The target is a TerB family tellurite resistance protein from a Sphingobacteriaceae bacterium.

Target sequence: MFRKDYLQRQFEEFGKVLATILGFKKSGDMQSFENEIEKAVKTFTALELDALLKMDLESFEKMVKHNETLRPDQIKILADLFYERSFVFDKQEQAEDMKDMLSRAYFLYKRYTQELTANEFNLEVNYRLQMITEIIHQPNLQ

Starting binder sequence: DRLERLARAIIAFLDNRDDEAAYNAFQGLQRVYDELRENEDNIDAILDENPDDIPARYARKLMDADSPEEAEEILEELVEEFRRQ

Co-folded model of the target and the binder:
Amino acid sequence: MFRKDYLQRQFEEFGKVLATILGFKKSGDMQSFENEIEKAVKTFTALELDALLKMDLESFEKMVKHNETLRPDQIKILADLFYERSFVFDKQEQAEDMKDMLSRAYFLYKRYTQELTANEFNLEVNYRLQMITEIIHQPNLQ
Amino acid sequence: DRLERLARAIIAFLDNRDDEAAYNAFQGLQRVYDELRENEDNIDAILDENPDDIPARYARKLMDADSPEEAEEILEELVEEFRRQ
Repeated sequence: MFRKDYLQRQFEEFGKVLATILGFKKSGDMQSFENEIEKAVKTFTALELDALLKMDLESFEKMVKHNETLRPDQIKILADLFYERSFVFDKQEQAEDMKDMLSRAYFLYKRYTQELTANEFNLEVNYRLQMITEIIHQPNLQ
Repeated sequence: DRLERLARAIIAFLDNRDDEAAYNAFQGLQRVYDELRENEDNIDAILDENPDDIPARYARKLMDADSPEEAEEILEELVEEFRRQ
């Protein structure tokens, strides 16, 4: 009961921020898009986007696995932000950067699903896991 | 299958949550989907208990939609309902 009320408020607050981020993406204001993502990472997870991006994938995965203070809602929020950020890499020469960002989002989404009970099913997360897998397994640079 | 139609409609929403109304509409449909996963014939029970449940009313419409175009119209109407709030 008490835990559910907190999670509902957290996702409601993040939902407003995500809507703002998506609005900047649609308008093409990519500086505001990046700034809002950086701000959201700090606000909702207490992590620094720049520090996370300097880690290679293996180091990132180890950090997430060993970070005992990250809650499942924070993991999902970080995954959503990394997923949305991956679309800044939309040119062919940036395909490996996009795949790297999507791989980070994939790891976070998988980690989130491990926290779900048997009765919990997240359509968004399951759809995105499938979609990311298809993108990463493409032999071309997209 | 009616529940699969609702699931596809929710997935179609993912990249269009660009304001608070659209995001709230998405969250409402997700909640209704979660309630229906184990028994899709329960949509009428949800509405009997709370007839003013806006996401449930639109979820029922989406479950009966015959085409992607109809589903898109229903989704647009749901978002407008939330904007009028």

All structures and binding outcomes described here are computed predictions, not measurements.

## Candidate 1: Y33T

Y33T is expected to reduce affinity sharply relative to the starting design, which serves as the first reference. Tyr33, in the binder's second helix, rests against target Phe121 and Leu123. With threonine, the binder cannot be placed reliably on the target. A short, branched side chain probably cannot cover this hydrophobic pair as the aromatic ring does. Tyr33 is kept.

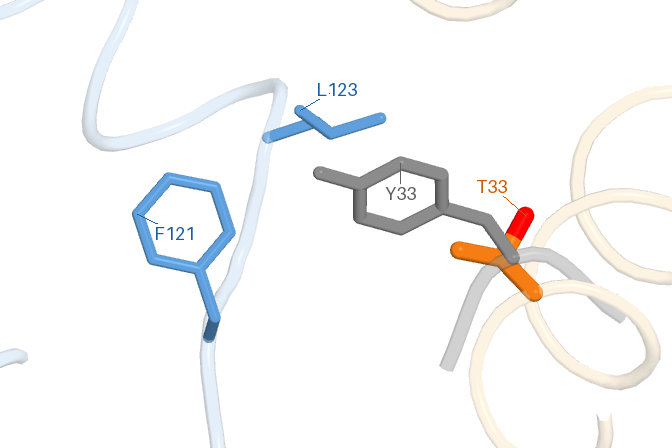
Y33T overlaid on the reference pose beside target Phe121 and Leu123, with the old side chain in gray, the new one in orange and target residues in blue. Only one of the repeated predictions is pictured each time, with dashes for its possible hydrogen bonds; the text follows the consensus of the predictions, so the two can differ.

## Candidate 2: Y23E

With Y23E, the modelled interaction gets weaker. Tyr23, earlier in the second helix, lies over Gly15 and Leu18 of a target helix, where glycine's lack of a side chain leaves room for a bulky partner. The glutamate variant has no dependable binding mode, plausibly because a carboxylate is costly to shield from water on a nonpolar surface. The reference is unchanged.

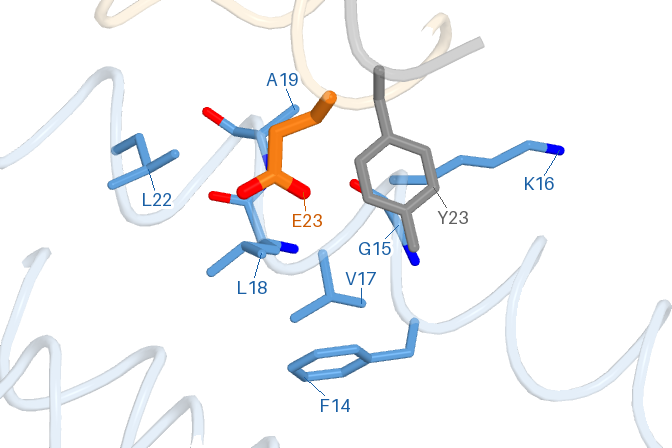
Y23E overlaid on the reference pose, near target Gly15, Leu18 and Ala19.

## Candidate 3: Q30W

Q30W is predicted to be very harmful and is discarded. Gln30, in the binder's second helix, only grazes target Phe121, Leu123 and Glu124. Tryptophan leaves the binder's position uncertain. Light contact need not mean spare room, and the rigid indole may be too large for this site.

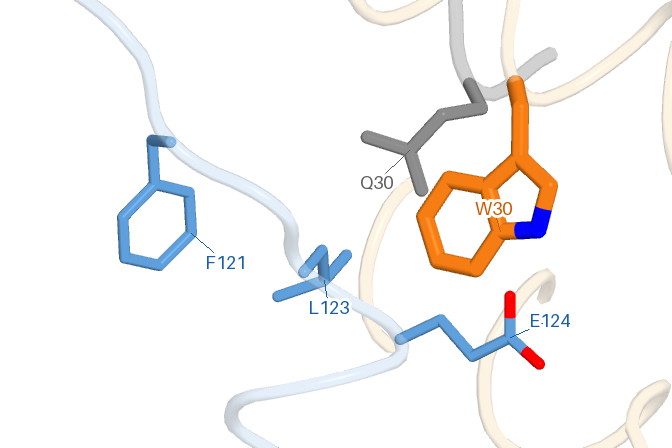
Q30W with target Phe121, Leu123 and Glu124.

## Candidate 4: D34E

D34E is expected to enhance affinity. Asp34, one helical turn beyond binder Gln30, brushes target Phe121, while glutamate lightly touches both Phe121 and its loop neighbour Asn122. The extra methylene preserves the charge and may help the side chain reach the loop, although such faint contacts explain the gain only in part. This candidate becomes the reference.

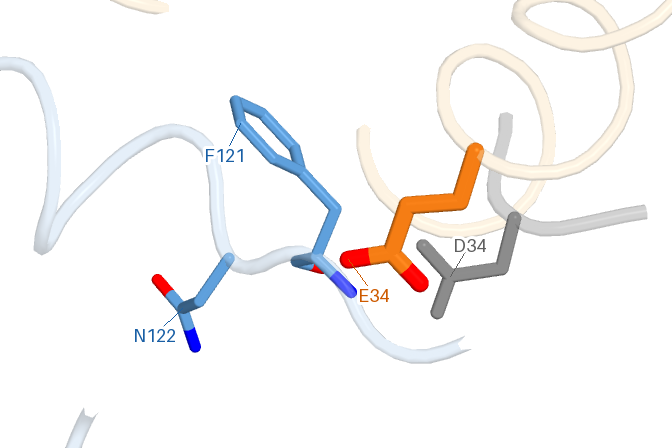
D34E with target Phe121 and Asn122.

## Candidate 5: L14R

Under L14R, the modelled interface deteriorates severely. Leu14, in the binder's first helix, sits against target Glu124 and Tyr127. Arginine could in principle pair with the glutamate, yet no credible arrangement of the complex emerges. The site seems to need compact nonpolar packing, and nearby target Arg128 may also repel the added charge. Leu14 stays.

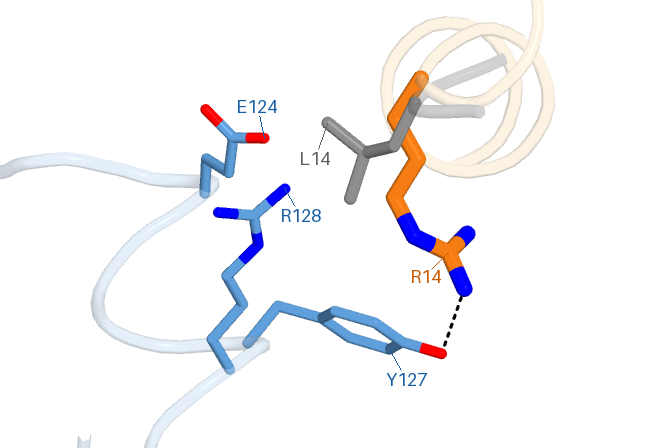
L14R with target Glu124, Tyr127 and Arg128.

## Candidate 6: D18Q/R37V

D18Q/R37V is predicted to be harmful. Asp18, in the loop between the binder's first two helices, contacts target Leu22 and forms a salt bridge with Lys26. Glutamine touches both residues, but the ion pair gives way to a hydrogen bond. In the second helix, Arg37 lies along target Phe121, which valine scarcely reaches. Either the lost charge pairing or the lost packing could be responsible, and neither replacement is retained.

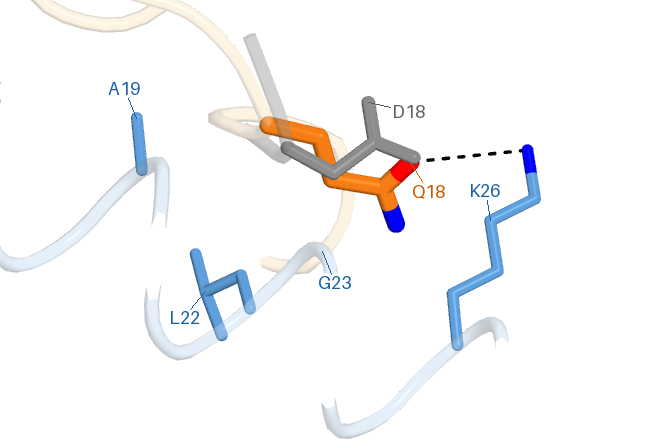
D18Q with target Ala19, Leu22, Gly23 and Lys26.

## Candidate 7: I10W/E34I

The modelled interaction gets much weaker with I10W/E34I. In the reference, first-helix Ile10 meets target Leu123, and Glu34 skims target Phe121 and Asn122. The variant does not settle convincingly on the target. Tryptophan might crowd Leu123, and branched isoleucine might fit poorly beside the loop, but the two effects cannot be separated. The reference stands.

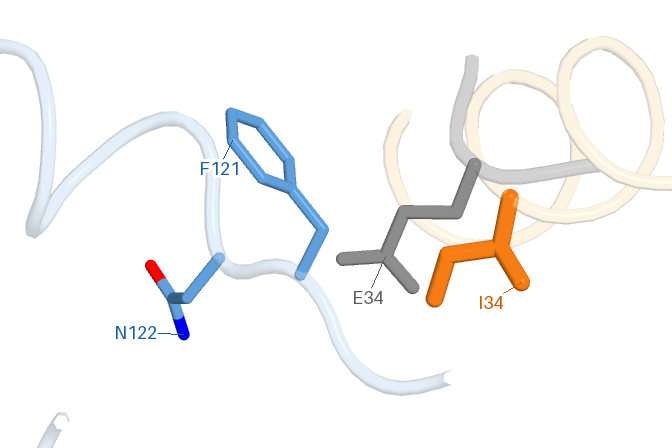
E34I overlaid on the reference pose, beside target Phe121 and Asn122.

## Candidate 8: E20Y/R37N

E20Y/R37N is expected to reduce affinity. Glu20, at the start of the binder's second helix, makes glancing contact with target Lys16 and Ala19. Tyrosine leans more firmly on Lys16 but removes a negative charge from its vicinity. Asn37, meanwhile, has no lasting contact with the target, whereas arginine covers Phe121. Any benefit from the new ring is apparently outweighed, and the pair is dropped.

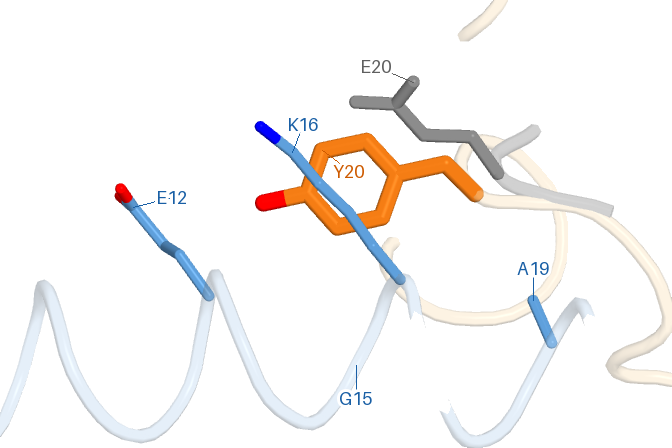
E20Y with target Glu12, Gly15, Lys16 and Ala19.

## Candidate 9: L78M

L78M is predicted to be harmless, though it offers no advantage. Position 78 lies in the binder's fifth helix, and neither leucine nor methionine engages the target consistently. Little change is reasonable for an exchange of similar hydrophobic residues away from the interface. The reference keeps Leu78.

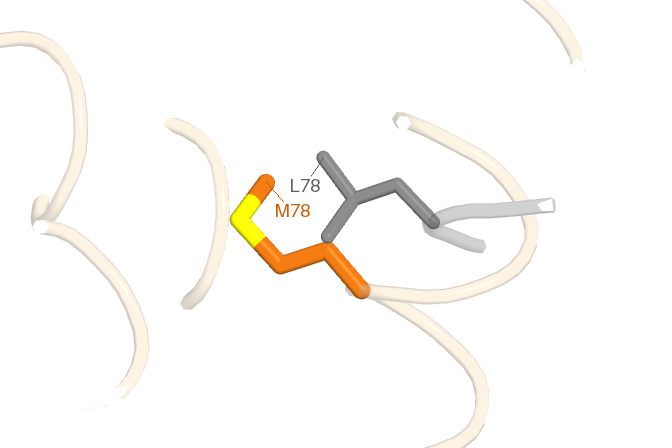
L78M, with no target residue close enough to be drawn.

## Candidate 10: A7N/D15S

With A7N/D15S, the modelled interface deteriorates markedly. Both positions belong to the binder's first helix: Ala7 nestles against target Leu123, and Asp15 forms a salt bridge with target Lys25 while lying close to the like-charged Glu84. The variant's placement is unreliable. Asparagine brings a larger, polar group to a hydrophobic contact, and serine cannot form the ion pair, so either could contribute. Neither is carried forward.

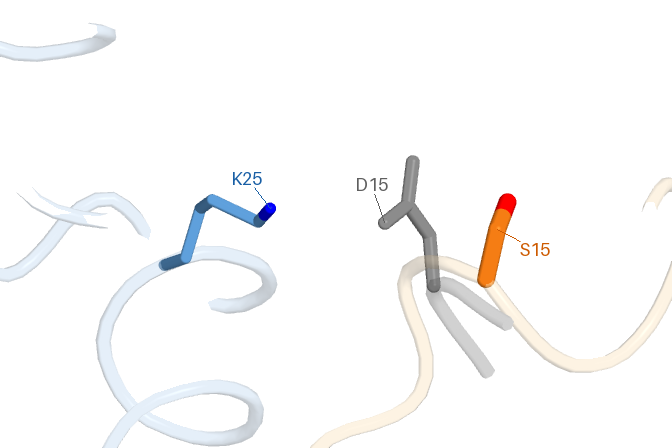
D15S overlaid on the reference pose, beside target Lys25.

## Candidate 11: D19N/R37G

D19N/R37G is expected to reduce affinity substantially and is set aside. Binder loop residue Asp19 has only marginal contact with target Ala19, while Arg37 rests on target Phe121. No well-defined complex is obtained after the replacements. Glycine removes the side chain that covers Phe121 and may loosen the second helix, although a contribution from neutralizing Asp19 cannot be excluded.

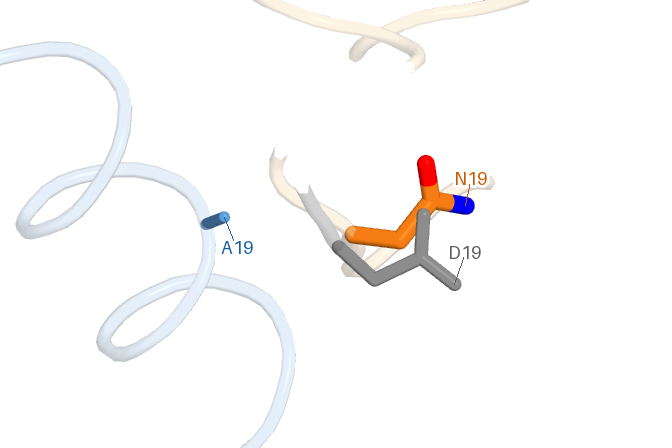
D19N with target Ala19.

## Candidate 12: I10M/F26W

I10M/F26W is expected to enhance affinity greatly. Met10 preserves the contact that isoleucine makes with target Leu123, using a more flexible, unbranched chain. In the binder's second helix, Trp26 presses against target Glu124, which phenylalanine only grazes.

Elsewhere, binder Gln30 gains hydrogen bonds to the backbone of target Phe121 and Leu123, while binder Leu14 loses contact with target Tyr127. These shifts suggest closer seating of the second helix against the target, but neither replacement can be credited individually. Both join Glu34 in the new reference.

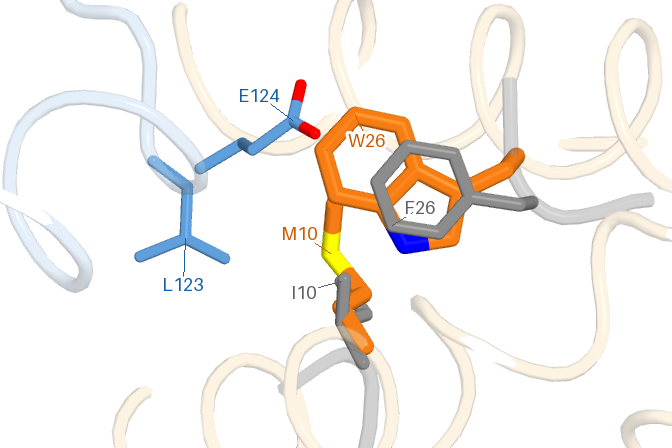
I10M/F26W with target Leu123 and Glu124.

## Candidate 13: Y23M/E34L

Y23M/E34L leaves predicted affinity about the same. Met23 covers target Gly15 and Leu18, as tyrosine does, and extends to Ala19. Glu34 in the current reference both lies against target Phe121 and hydrogen-bonds to its backbone; leucine preserves only the packing. Binder Glu20 gains a salt bridge with target Lys16, but the Trp26 contact with target Glu124 and the Gln30 bond to the target Leu123 backbone disappear.

Gains and losses may cancel. The contrast with Y23E suggests that position 23 needs nonpolar bulk more than an aromatic ring as such. The reference is unchanged.

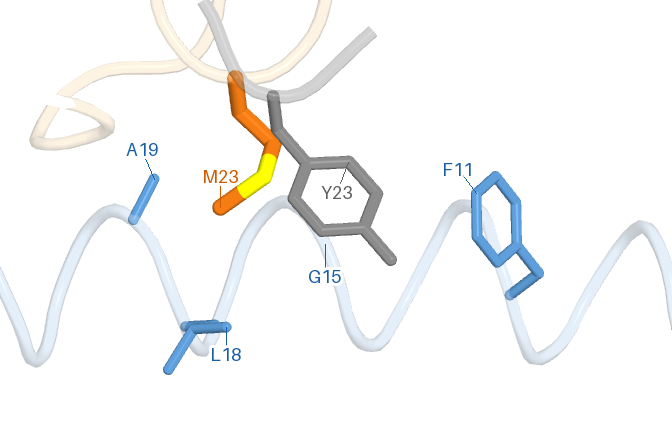
Y23M with target Phe11, Gly15, Leu18 and Ala19.

## Candidate 14: D15Y

D15Y is predicted to be highly harmful. Tyrosine gives up the salt bridge from binder Asp15 to target Lys25 and makes only slight contact with target Tyr83 and Met131. Binder Glu34 also stops lying against target Phe121. Relief from the like charge of target Glu84 evidently does not compensate. Together with A7N/D15S, this points to a valuable ion pair at position 15, and Asp15 is retained.

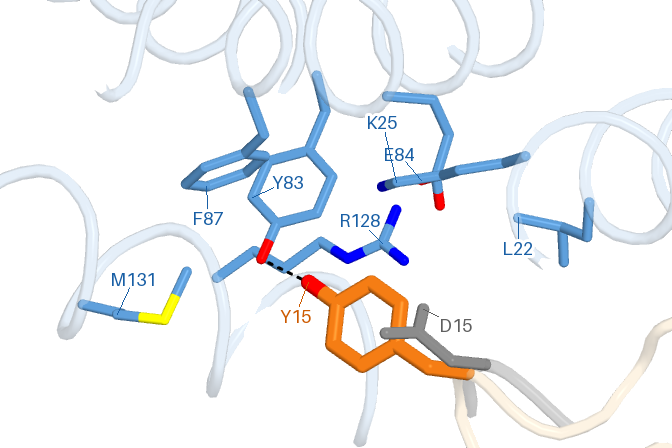
D15Y with surrounding target residues, including Lys25, Tyr83, Glu84 and Met131.

## Candidate 15: R17Y

R17Y makes the modelled interaction far weaker. Arg17, in the binder loop, forms a salt bridge with target Glu124 despite the nearby positive charge of target Arg128. Tyrosine hydrogen-bonds to both, and binder Leu14 regains contact with target Tyr127. However, binder Asp15 moves away from target Lys25 and Glu84, breaking its salt bridge, and binder Glu34 loses its bond to the target Phe121 backbone. The neutral hydrogen bonds appear to be a poor trade for the ion pairs, so Arg17 stays.

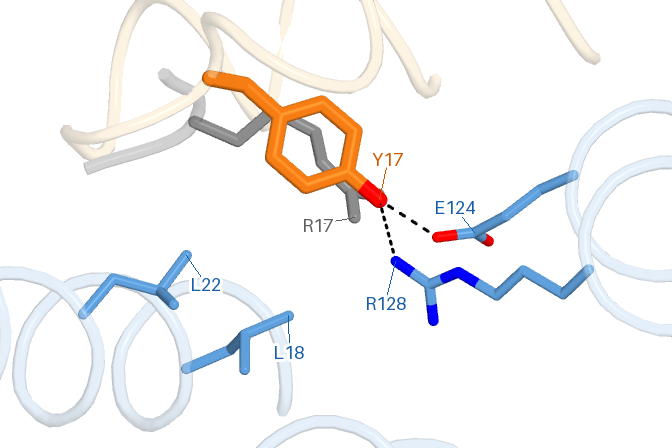
R17Y with target Leu18, Leu22, Glu124 and Arg128.

## Candidate 16: I11D

For I11D, a large drop in affinity is expected. Ile11, in the binder's first helix, spans target Leu123 and Tyr127. With aspartate, the binding mode becomes doubtful. The replacement removes hydrophobic surface and would put a charge against largely nonpolar partners, which probably accounts for the decline. It is not adopted.

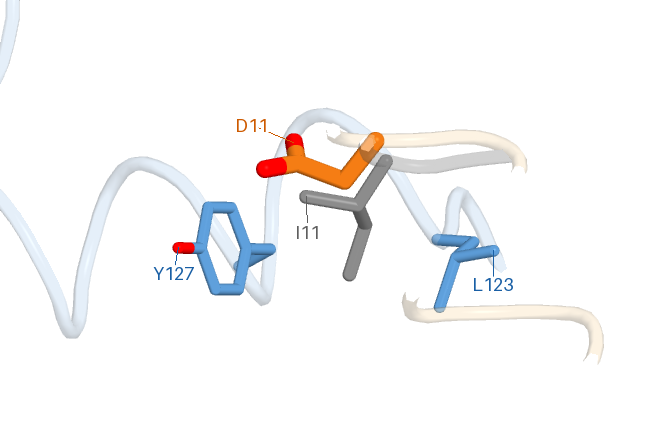
I11D with target Leu123 and Tyr127.

## Candidate 17: E20D

The modelled interface deteriorates with E20D. Binder Glu20 rests against target Lys16 in the current reference, and aspartate keeps both that contact and the negative charge. The contacts therefore do not explain the result. Shorter reach or aspartate's lower helix propensity may play a part. Glu20 remains.

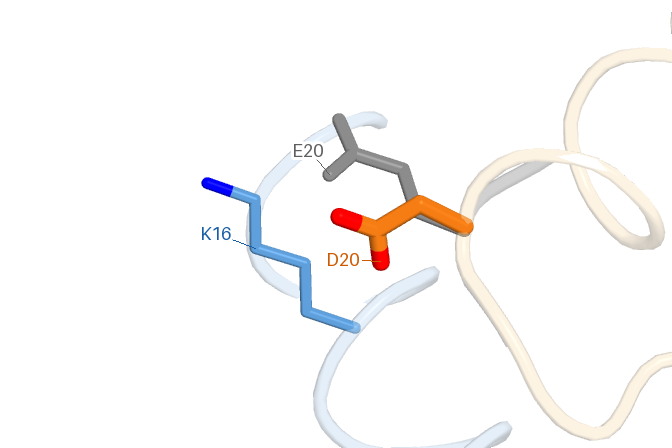
E20D with target Lys16.

## Candidate 18: R37S

R37S is predicted to be harmful and is not kept. Binder Arg37 lies against target Phe121, whereas serine makes no persistent contact with the target. Binder Leu14 recovers its contact with target Tyr127, but this does not offset the loss. As a lone replacement, R37S shows that position 37 matters in the model, in line with the valine, asparagine and glycine variants. A long side chain seems necessary to reach the phenyl ring.

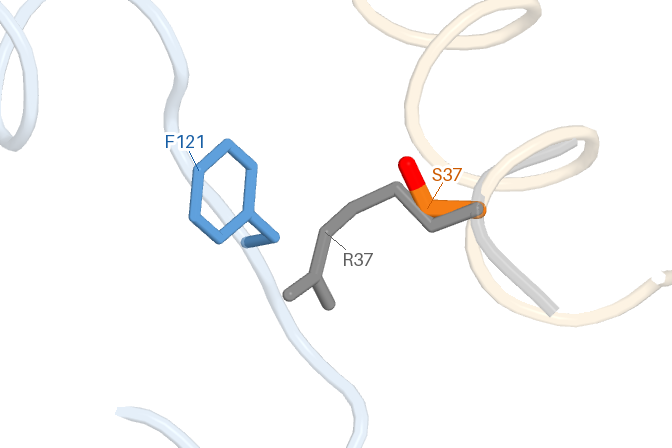
R37S with target Phe121.

## Final design

The best design overall is candidate 12, which differs from the starting binder by I10M/F26W/D34E. Its interface is modelled with confidence, and its predicted affinity is much greater than at the start.

Final binder sequence: DRLERLARAMIAFLDNRDDEAAYNAWQGLQRVYEELRENEDNIDAILDENPDDIPARYARKLMDADSPEEAEEILEELVEEFRRQ

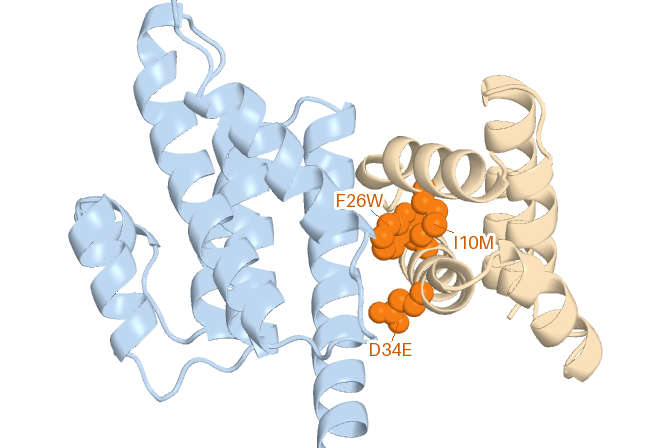
The whole final complex, with the target in pale blue, the binder in pale orange and the side chains that differ from the start as orange spheres.

The predictions favor close, mostly nonpolar coverage of target Phe121, Leu123 and Tyr127. Binder Ala7, Met10 and Ile11 surround Leu123, with Ile11 also reaching Tyr127. Aromatic Tyr33 spans Phe121 and Leu123, and the long chain of Arg37 adds cover on Phe121. Leu14 and Trp26 lie against target Glu124, with Trp26 supported only in combination with Met10. Gln30 and Glu34 supply hydrogen bonds to the target backbone, and glutamate is preferred to aspartate at position 34.

On the target helix running from Gly15 to Lys26, the predictions favor a bulky, largely nonpolar residue at binder position 23 and glutamate at position 20. They also favor complementary charges: binder Asp15 with target Lys25, Arg17 with target Glu124 and, less certainly, Asp18 with target Lys26.

The changes to avoid, according to the models, are charged side chains at positions 11, 14 and 23, shortened ones at 20, 33 and 37, and tryptophan at 30. Exchanging the ion pairs at 15 and 17 for tyrosine contacts is also disfavored, even though it removes a nearby like-charge pairing in each case.